# Mutating a minibinder against a DUF1871 family protein

How does a small helical protein grip a surface that mixes charged groups with nonpolar ones? Charges are costly to pull out of water unless they find partners, while nonpolar atoms need a close fit. The target here, a DUF1871 family protein from Nocardioides, poses both problems to a 66-residue minibinder.

Target sequence: MTVQHESTDVIEVRHMLSDWDPLGYYAANGIYPDEYEPLIQPILTRLSHTTKRDDIVAYLDHELHDHFGKYPDETLVVEFADRLLHWYAERG

Starting binder sequence: MTIKEYLRSMSLEELDRFLADPRAQERVAEYFYAQSDESPEEIYLELIDAASYYRGALRRLRRAQQ

Modelled complex:
């Protein structure tokens, strides 16, 4: 069985999500959480379609609410969305 | 058949290949778009969101078995 290679973009978004850690899993457990993995490709897809921060914020809010039952401070979500947009504009 | 039903049969490796292949994504999205009143963009995002969710779930399951 051959090992699947992840793109640099996927690796970087995973790191950004882990650093952000909006659910506090890493801070509470000291373990990199698999719970953020489902967000990676949807984030990248949206970044490839838009430069509007509100589109990224809407996705993140929806996922945190619907899948994790959390209502993070809107300022933190907006700041992370800005980080993603700035990273995406400079990647490659 | 729904997007979720289609994706549920895929292995982790198949989902990895699917998410790495924009042409495959577009072909599958077009199939579901032809059967829906939703816009092509809405169908495409729904497909990617669902595929990413199932891939994440299968990754967690595989790690729990190690």

All structures and changes in binding described here are computational predictions, not experimental observations. Each mutant is made from, and compared with, the best design so far, called the template.

## D49W/R60H

What happens when D49W/R60H replaces two charged residues in the binder's fourth helix with rings? Predicted affinity is lower, and the starting design remains the template. Neither design has a reliable position on the target, so contacts cannot explain the result, and the effects of the two mutations cannot be separated.

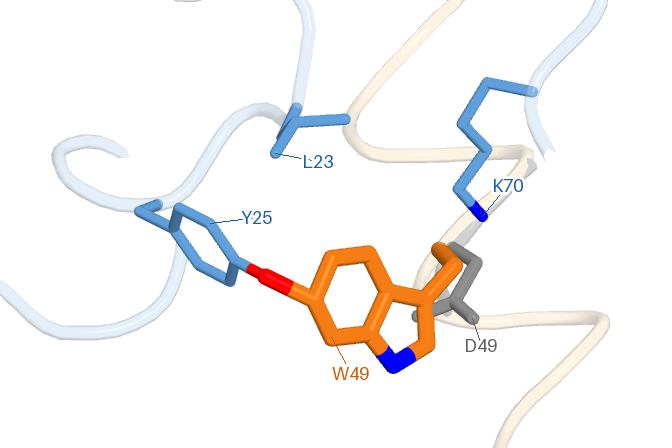
D49W near target Leu23, Tyr25 and Lys70, with the old binder laid onto the new pose, the old side chain gray, the new one orange and target residues blue. In every panel, a dashed line is a polar contact in that particular model; the description keeps to bonds found in a majority of the models.

## I48V

Does it matter if I48V trims one carbon from a side chain in the fourth helix? It lowers predicted affinity, so binder Ile48 stays. Valine offers less nonpolar surface for packing, but that is only a possible reason, since the binder's placement is uncertain before and after.

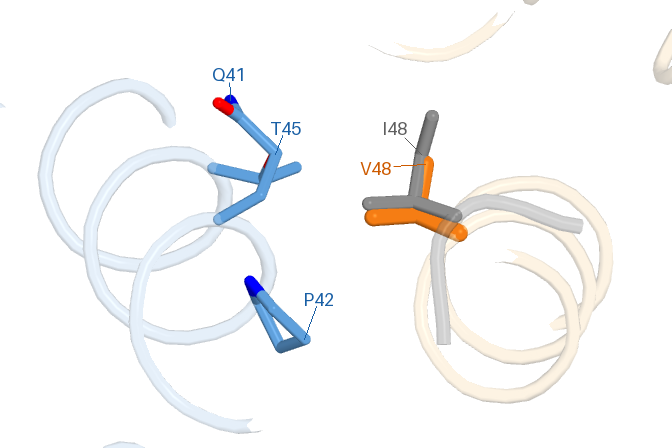
I48V with target Gln41, Pro42 and Thr45.

## D16E

How does D16E, in the binder's second helix, fare? The mutant has lower predicted affinity and is set aside. Glutamate keeps the negative charge and holds it one carbon farther out, but no dependable pose shows why that matters.

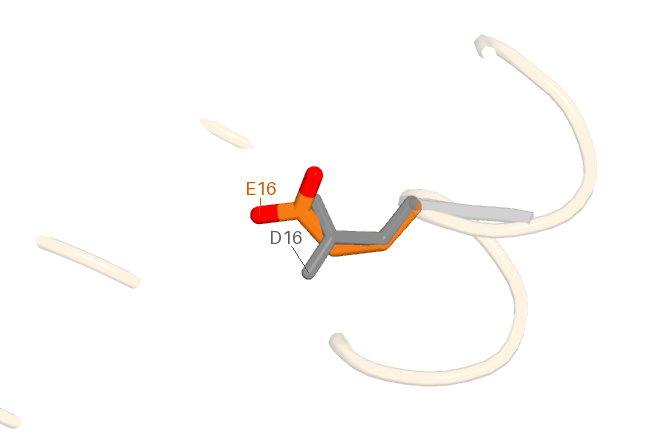
D16E, with the old binder overlaid on the new pose and no target residue near enough to draw.

## L45F/D49Y

What comes of adding aromatic rings one turn apart on the fourth helix, with L45F/D49Y? Predicted affinity falls, and neither is kept. The pair adds bulk and removes a charge, yet the binder still finds no well-defined position on the target.

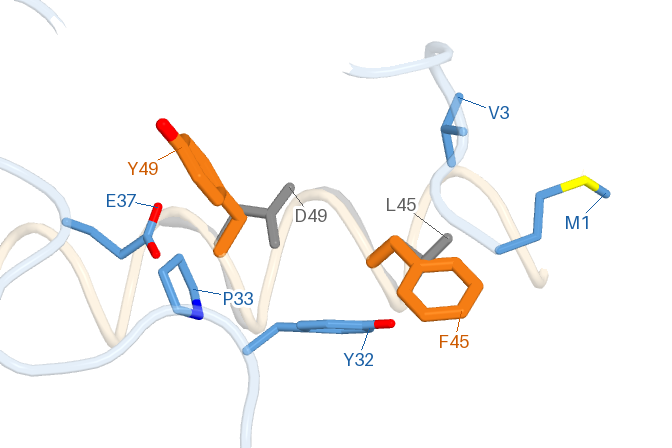
L45F/D49Y with target Met1, Val3, Tyr32, Pro33 and Glu37, the old binder superimposed on the new pose.

## D16E/E30A

What if D16E/E30A lengthens an acidic side chain in the second helix and removes one from the third? Predicted affinity is below the template's, so the pair is dropped. The binding geometry remains unresolved. Because D16E is also unfavorable alone, this says little about alanine at binder position 30.

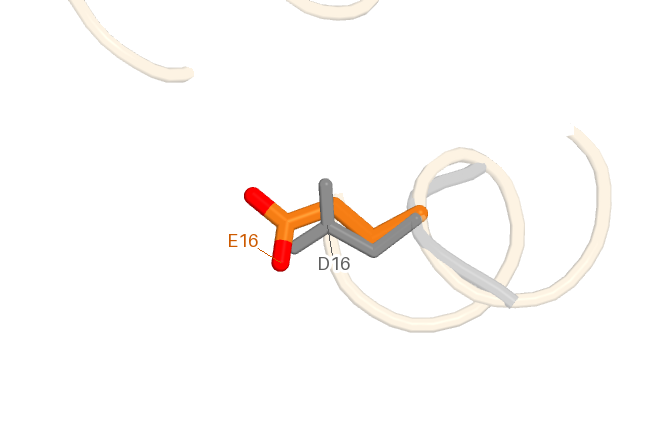
D16E in the D16E/E30A mutant, with the old binder overlaid on the new pose and no target residue in range.

## R17Q/R60E

How does the binder respond to losing arginines from its second and fourth helices through R17Q/R60E? Its predicted affinity is lower, and both arginines stay. The mutant is more negative, which might suit an acidic target poorly, though there are no trustworthy contacts to support that inference.

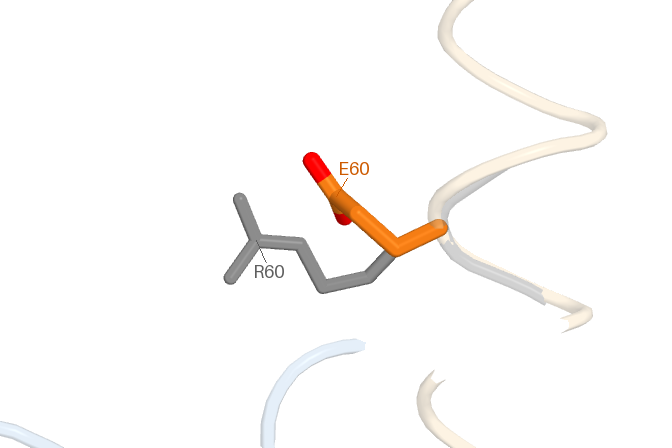
R60E, with the old binder laid onto the new pose and no target residue close enough to show.

## S52F

What does S52F, a swap of a small hydroxyl side chain for a large ring, do in the fourth helix? It gives lower predicted affinity, and binder Ser52 is retained. With neither design settled on the target, the cause is unclear.

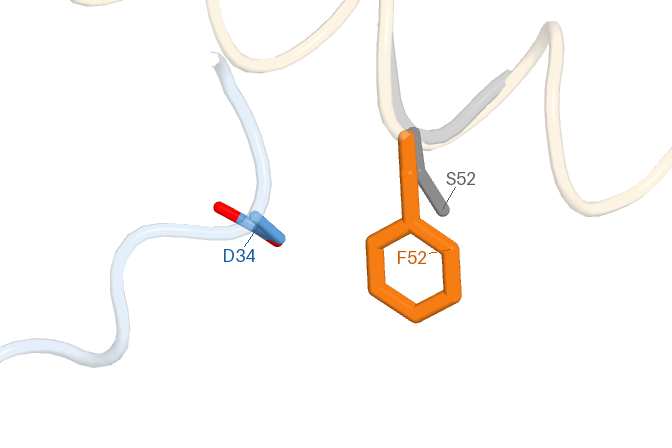
S52F near target Asp34, with the old binder superimposed on the new pose.

## D16T

What is the effect of making binder position 16 neutral with D16T? Predicted affinity drops, leaving the template as it is. Both a longer acid and an uncharged, branched residue do worse than aspartate in the second helix, so charge alone seems an insufficient explanation. No reliable contacts supply another.

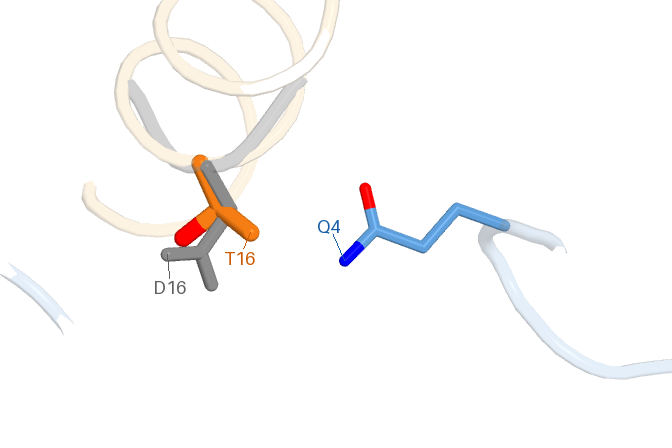
D16T near target Gln4, with the old binder overlaid on the new pose.

## D49E/Y53E

Where does D49E/Y53E, with glutamates on successive turns of the fourth helix, leave the design? It ends up with lower predicted affinity and is discarded. Either the lost ring or the altered charges could be responsible, and the placement is too uncertain to decide.

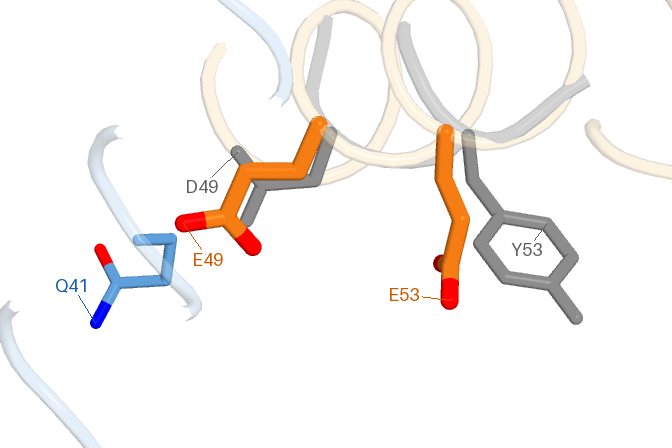
D49E/Y53E near target Gln41, with the old binder laid onto the new pose.

## D49Y/R59P

How does the fourth helix take D49Y/R59P? Predicted affinity is lower, so neither mutation is carried forward. Proline lacks the backbone hydrogen that a helix needs for its hydrogen bonds and may distort this one. However, the tyrosine arrives with it, and there is no firm pose to distinguish their effects.

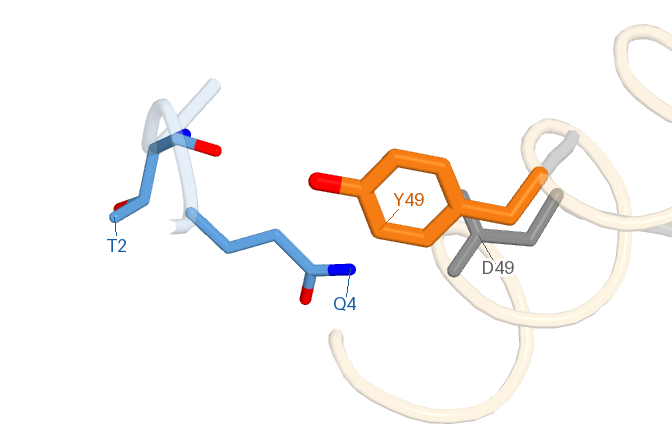
D49Y near target Thr2 and Gln4, with the old binder superimposed on the new pose.

## Y44Q

What follows when Y44Q exchanges a ring for a flexible amide early in the fourth helix? Predicted affinity goes down, and the template is unchanged. Neither version docks convincingly, so the loss cannot be traced to a contact.

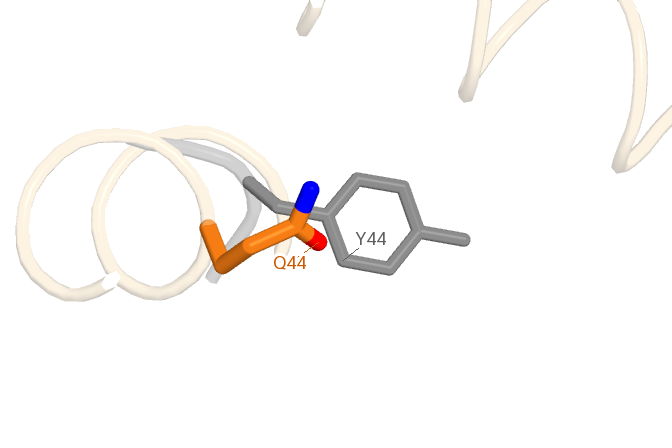
Y44Q, with the old binder overlaid on the new pose and no target residue nearby.

## E41I

What does E41I, which turns an acid into a hydrocarbon near the start of the fourth helix, do? Predicted affinity is higher, and this mutant becomes the template. The previously unsettled binder now takes a well-defined pose, with its Ile41 against target His49. Isoleucine can cover a histidine ring without the cost of stripping water from a charge, which plausibly helps seat this end of the helix.

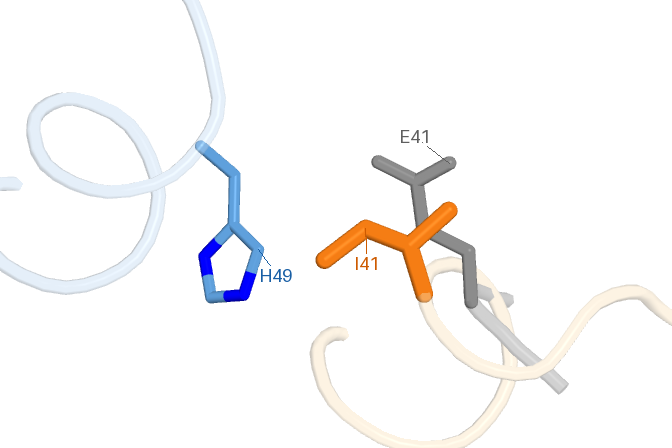
E41I with target His49.

## L45Y

How does L45Y, one turn farther along, compare? It raises predicted affinity and joins E41I in the template. Binder Tyr45 rests on target Thr45 and Arg46, just as leucine does. The partners are the same, so the gain may come from fit: a broad ring with a polar tip suits these partly nonpolar, partly polar side chains. Elsewhere, binder Leu19 comes to lie against target Gln41, while binder Arg63 loses its salt bridge to target Glu35.

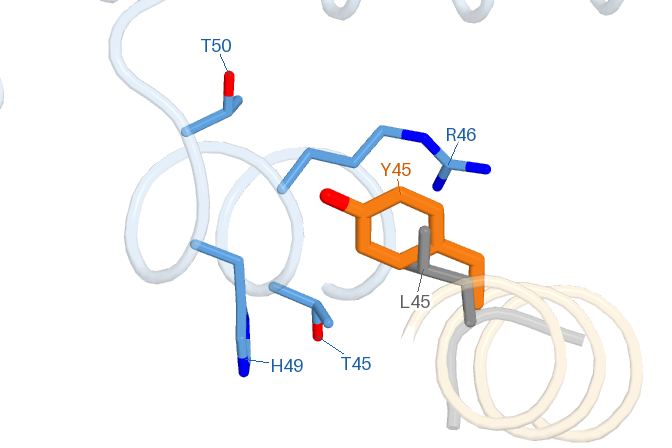
L45Y with target Thr45, Arg46, His49 and Thr50.

## Y44V/G56W

What if Y44V/G56W removes a ring early in the fourth helix and adds one three turns later? Predicted affinity rises, and both mutations enter the template. Binder Tyr44 lies against target Thr45 and His49, whereas Val44 only grazes Thr45. Binder Gly56 has no lasting contact, but Trp56 covers target Pro38 and hydrogen-bonds to target Asp34, including its backbone.

Binder Arg60 also gains a salt bridge to target Asp34, while binder Asp49 comes close to the like charge of target Glu63. The new hold on the acidic loop probably outweighs that repulsion and the lost packing, but neither mutation is tested alone, so the credit belongs to the pair.

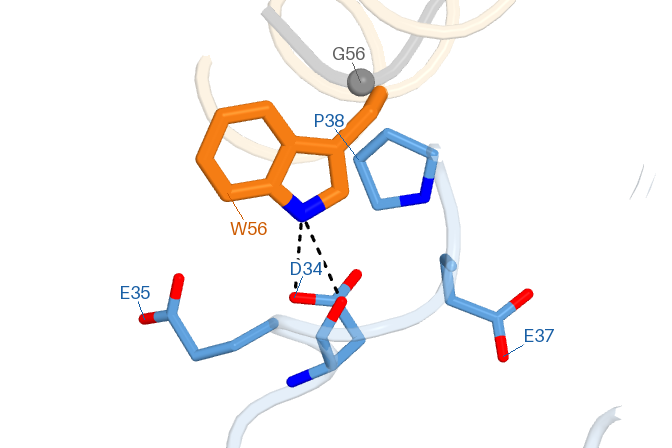
G56W with target Asp34, Glu35, Glu37 and Pro38.

## Y53R

What happens when Y53R puts a positive charge in the middle of the fourth helix? Predicted affinity is far lower, and the tyrosine stays. Binder Tyr53 nestles against target Pro38, Glu63 and His67 and hydrogen-bonds to that glutamate. Arginine forms a salt bridge with target Glu63 and still touches His67, but gives up the packing on Pro38 and Glu63.

A new hydrogen bond from binder Lys4 to target His62, and packing of binder Trp56 against target Asp34, do not compensate. This spot appears to favor the shape of a hydroxyl-bearing ring over a complementary charge.

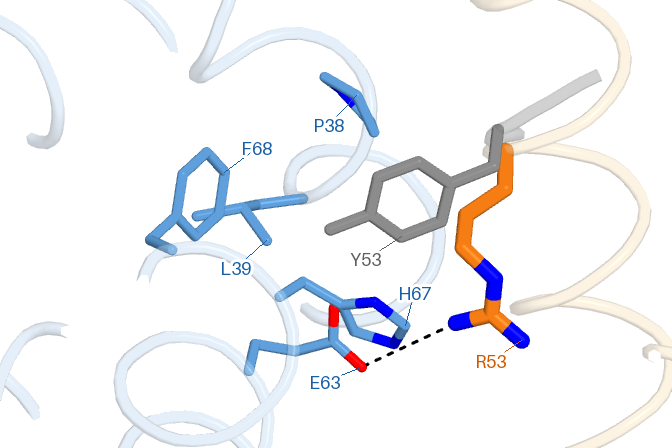
Y53R with target Pro38, Leu39, Glu63, His67 and Phe68.

## R55F

How does R55F, trading a charge for a ring on the same helix, turn out? The result is lower predicted affinity, so binder Arg55 is kept. The arginine only brushes target Gln41, and phenylalanine finds no steady partner.

Nearby hydrogen bonds to the target's backbone shift: binder Ser52 gains one to Pro38 and binder Arg60 one to Asp34, while binder Trp56 loses its own to Asp34 and leans on target Glu37. That rearrangement, or an unpartnered nonpolar ring, may be the cost, but the contacts do not settle it.

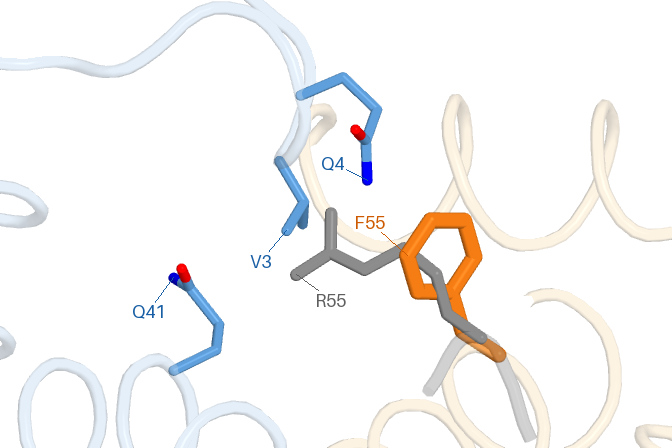
R55F with target Val3, Gln4 and Gln41.

## W56R

What does W56R do in place of the recently added tryptophan? Predicted affinity is about the same, and the template keeps Trp56. Binder Arg56 preserves the packing on target Pro38 and the hydrogen bond to the Asp34 backbone. It loses the other hydrogen bond to target Asp34 but lies against that residue, and it engages target Glu35 through a backbone hydrogen bond and a salt bridge. What seems to count is what both residues offer: reach, surface to cover the proline, and a hydrogen-bond donor for the loop.

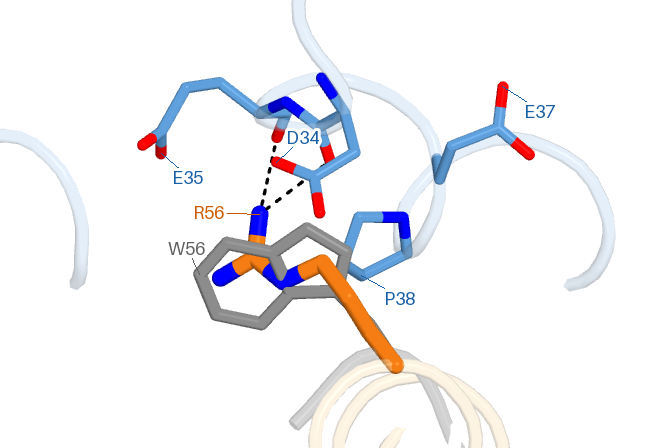
W56R with target Asp34, Glu35, Glu37 and Pro38.

## D49Q

What is the result of neutralizing an acid in the fourth helix with D49Q? Predicted affinity is lower, and the aspartate remains. Binder Asp49 sits on target Pro42 and forms a salt bridge with target Arg46, although it is close to the negative target Glu63. Glutamine turns that repulsion into a hydrogen bond, and binder Trp56 gains packing on target Asp34, but the Pro42 contact and the salt bridge disappear. Those apparently matter more than relieving the like charges.

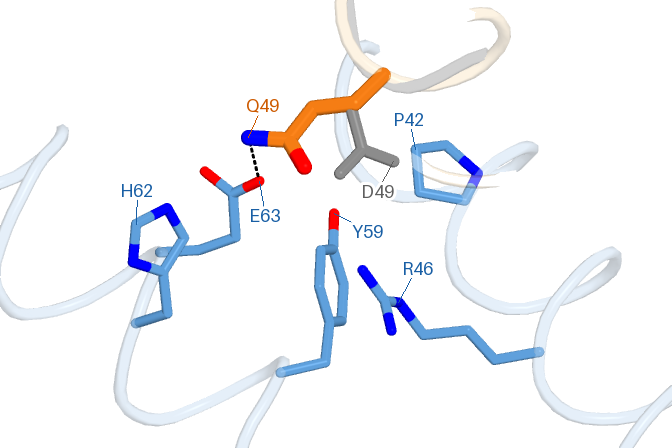
D49Q with target Pro42, Arg46, Tyr59, His62 and Glu63.

## E41I/Y44V/L45Y/G56W

Which design comes out best overall? It is E41I/Y44V/L45Y/G56W, with far higher predicted affinity than the start and a confidently modelled interface.

Final binder sequence: MTIKEYLRSMSLEELDRFLADPRAQERVAEYFYAQSDESPIEIVYELIDAASYYRWALRRLRRAQQ

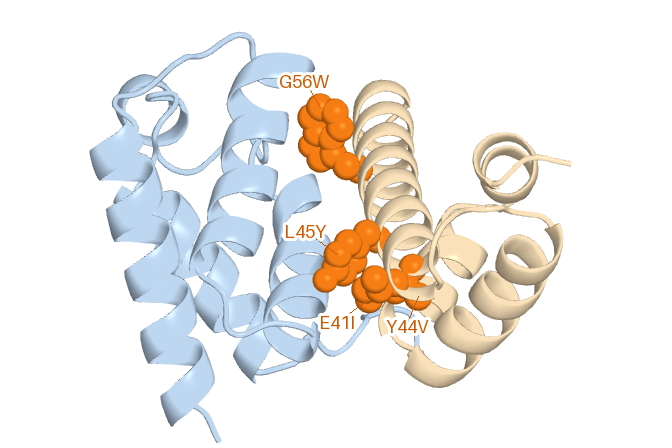
The whole final complex, with the target pale blue, the binder pale orange and the side chains that differ from the start as orange spheres.

## What does this target want from a binder?

The predictions favor one helix carrying most of the interface, with support from binder Leu19 against target Gln41. Its early turns do best with nonpolar and aromatic side chains: binder Ile41 on target His49, binder Tyr45 on target Thr45 and Arg46, and binder Ile48 across target Gln41, Pro42 and Thr45. Binder position 44 can be as small as valine, at least alongside Trp56.

In the middle, they favor binder Asp49 paired with target Arg46, a small Ser52 against target Pro38 and Pro42, and especially Tyr53 among target Pro38, Glu63 and His67. Toward the acidic loop, they favor a large hydrogen-bond donor, tryptophan or arginine, at binder position 56. Beyond it, binder Arg60 pairs with target Asp34 and Glu35, and binder Arg63 with target Asp34.

The predictions argue against trading the ring at binder position 53 for a salt bridge, neutralizing position 49 at the expense of its existing contacts, shortening Ile48, or placing phenylalanine at 52 or 55. They favor polar contacts that come with close packing over those that replace it.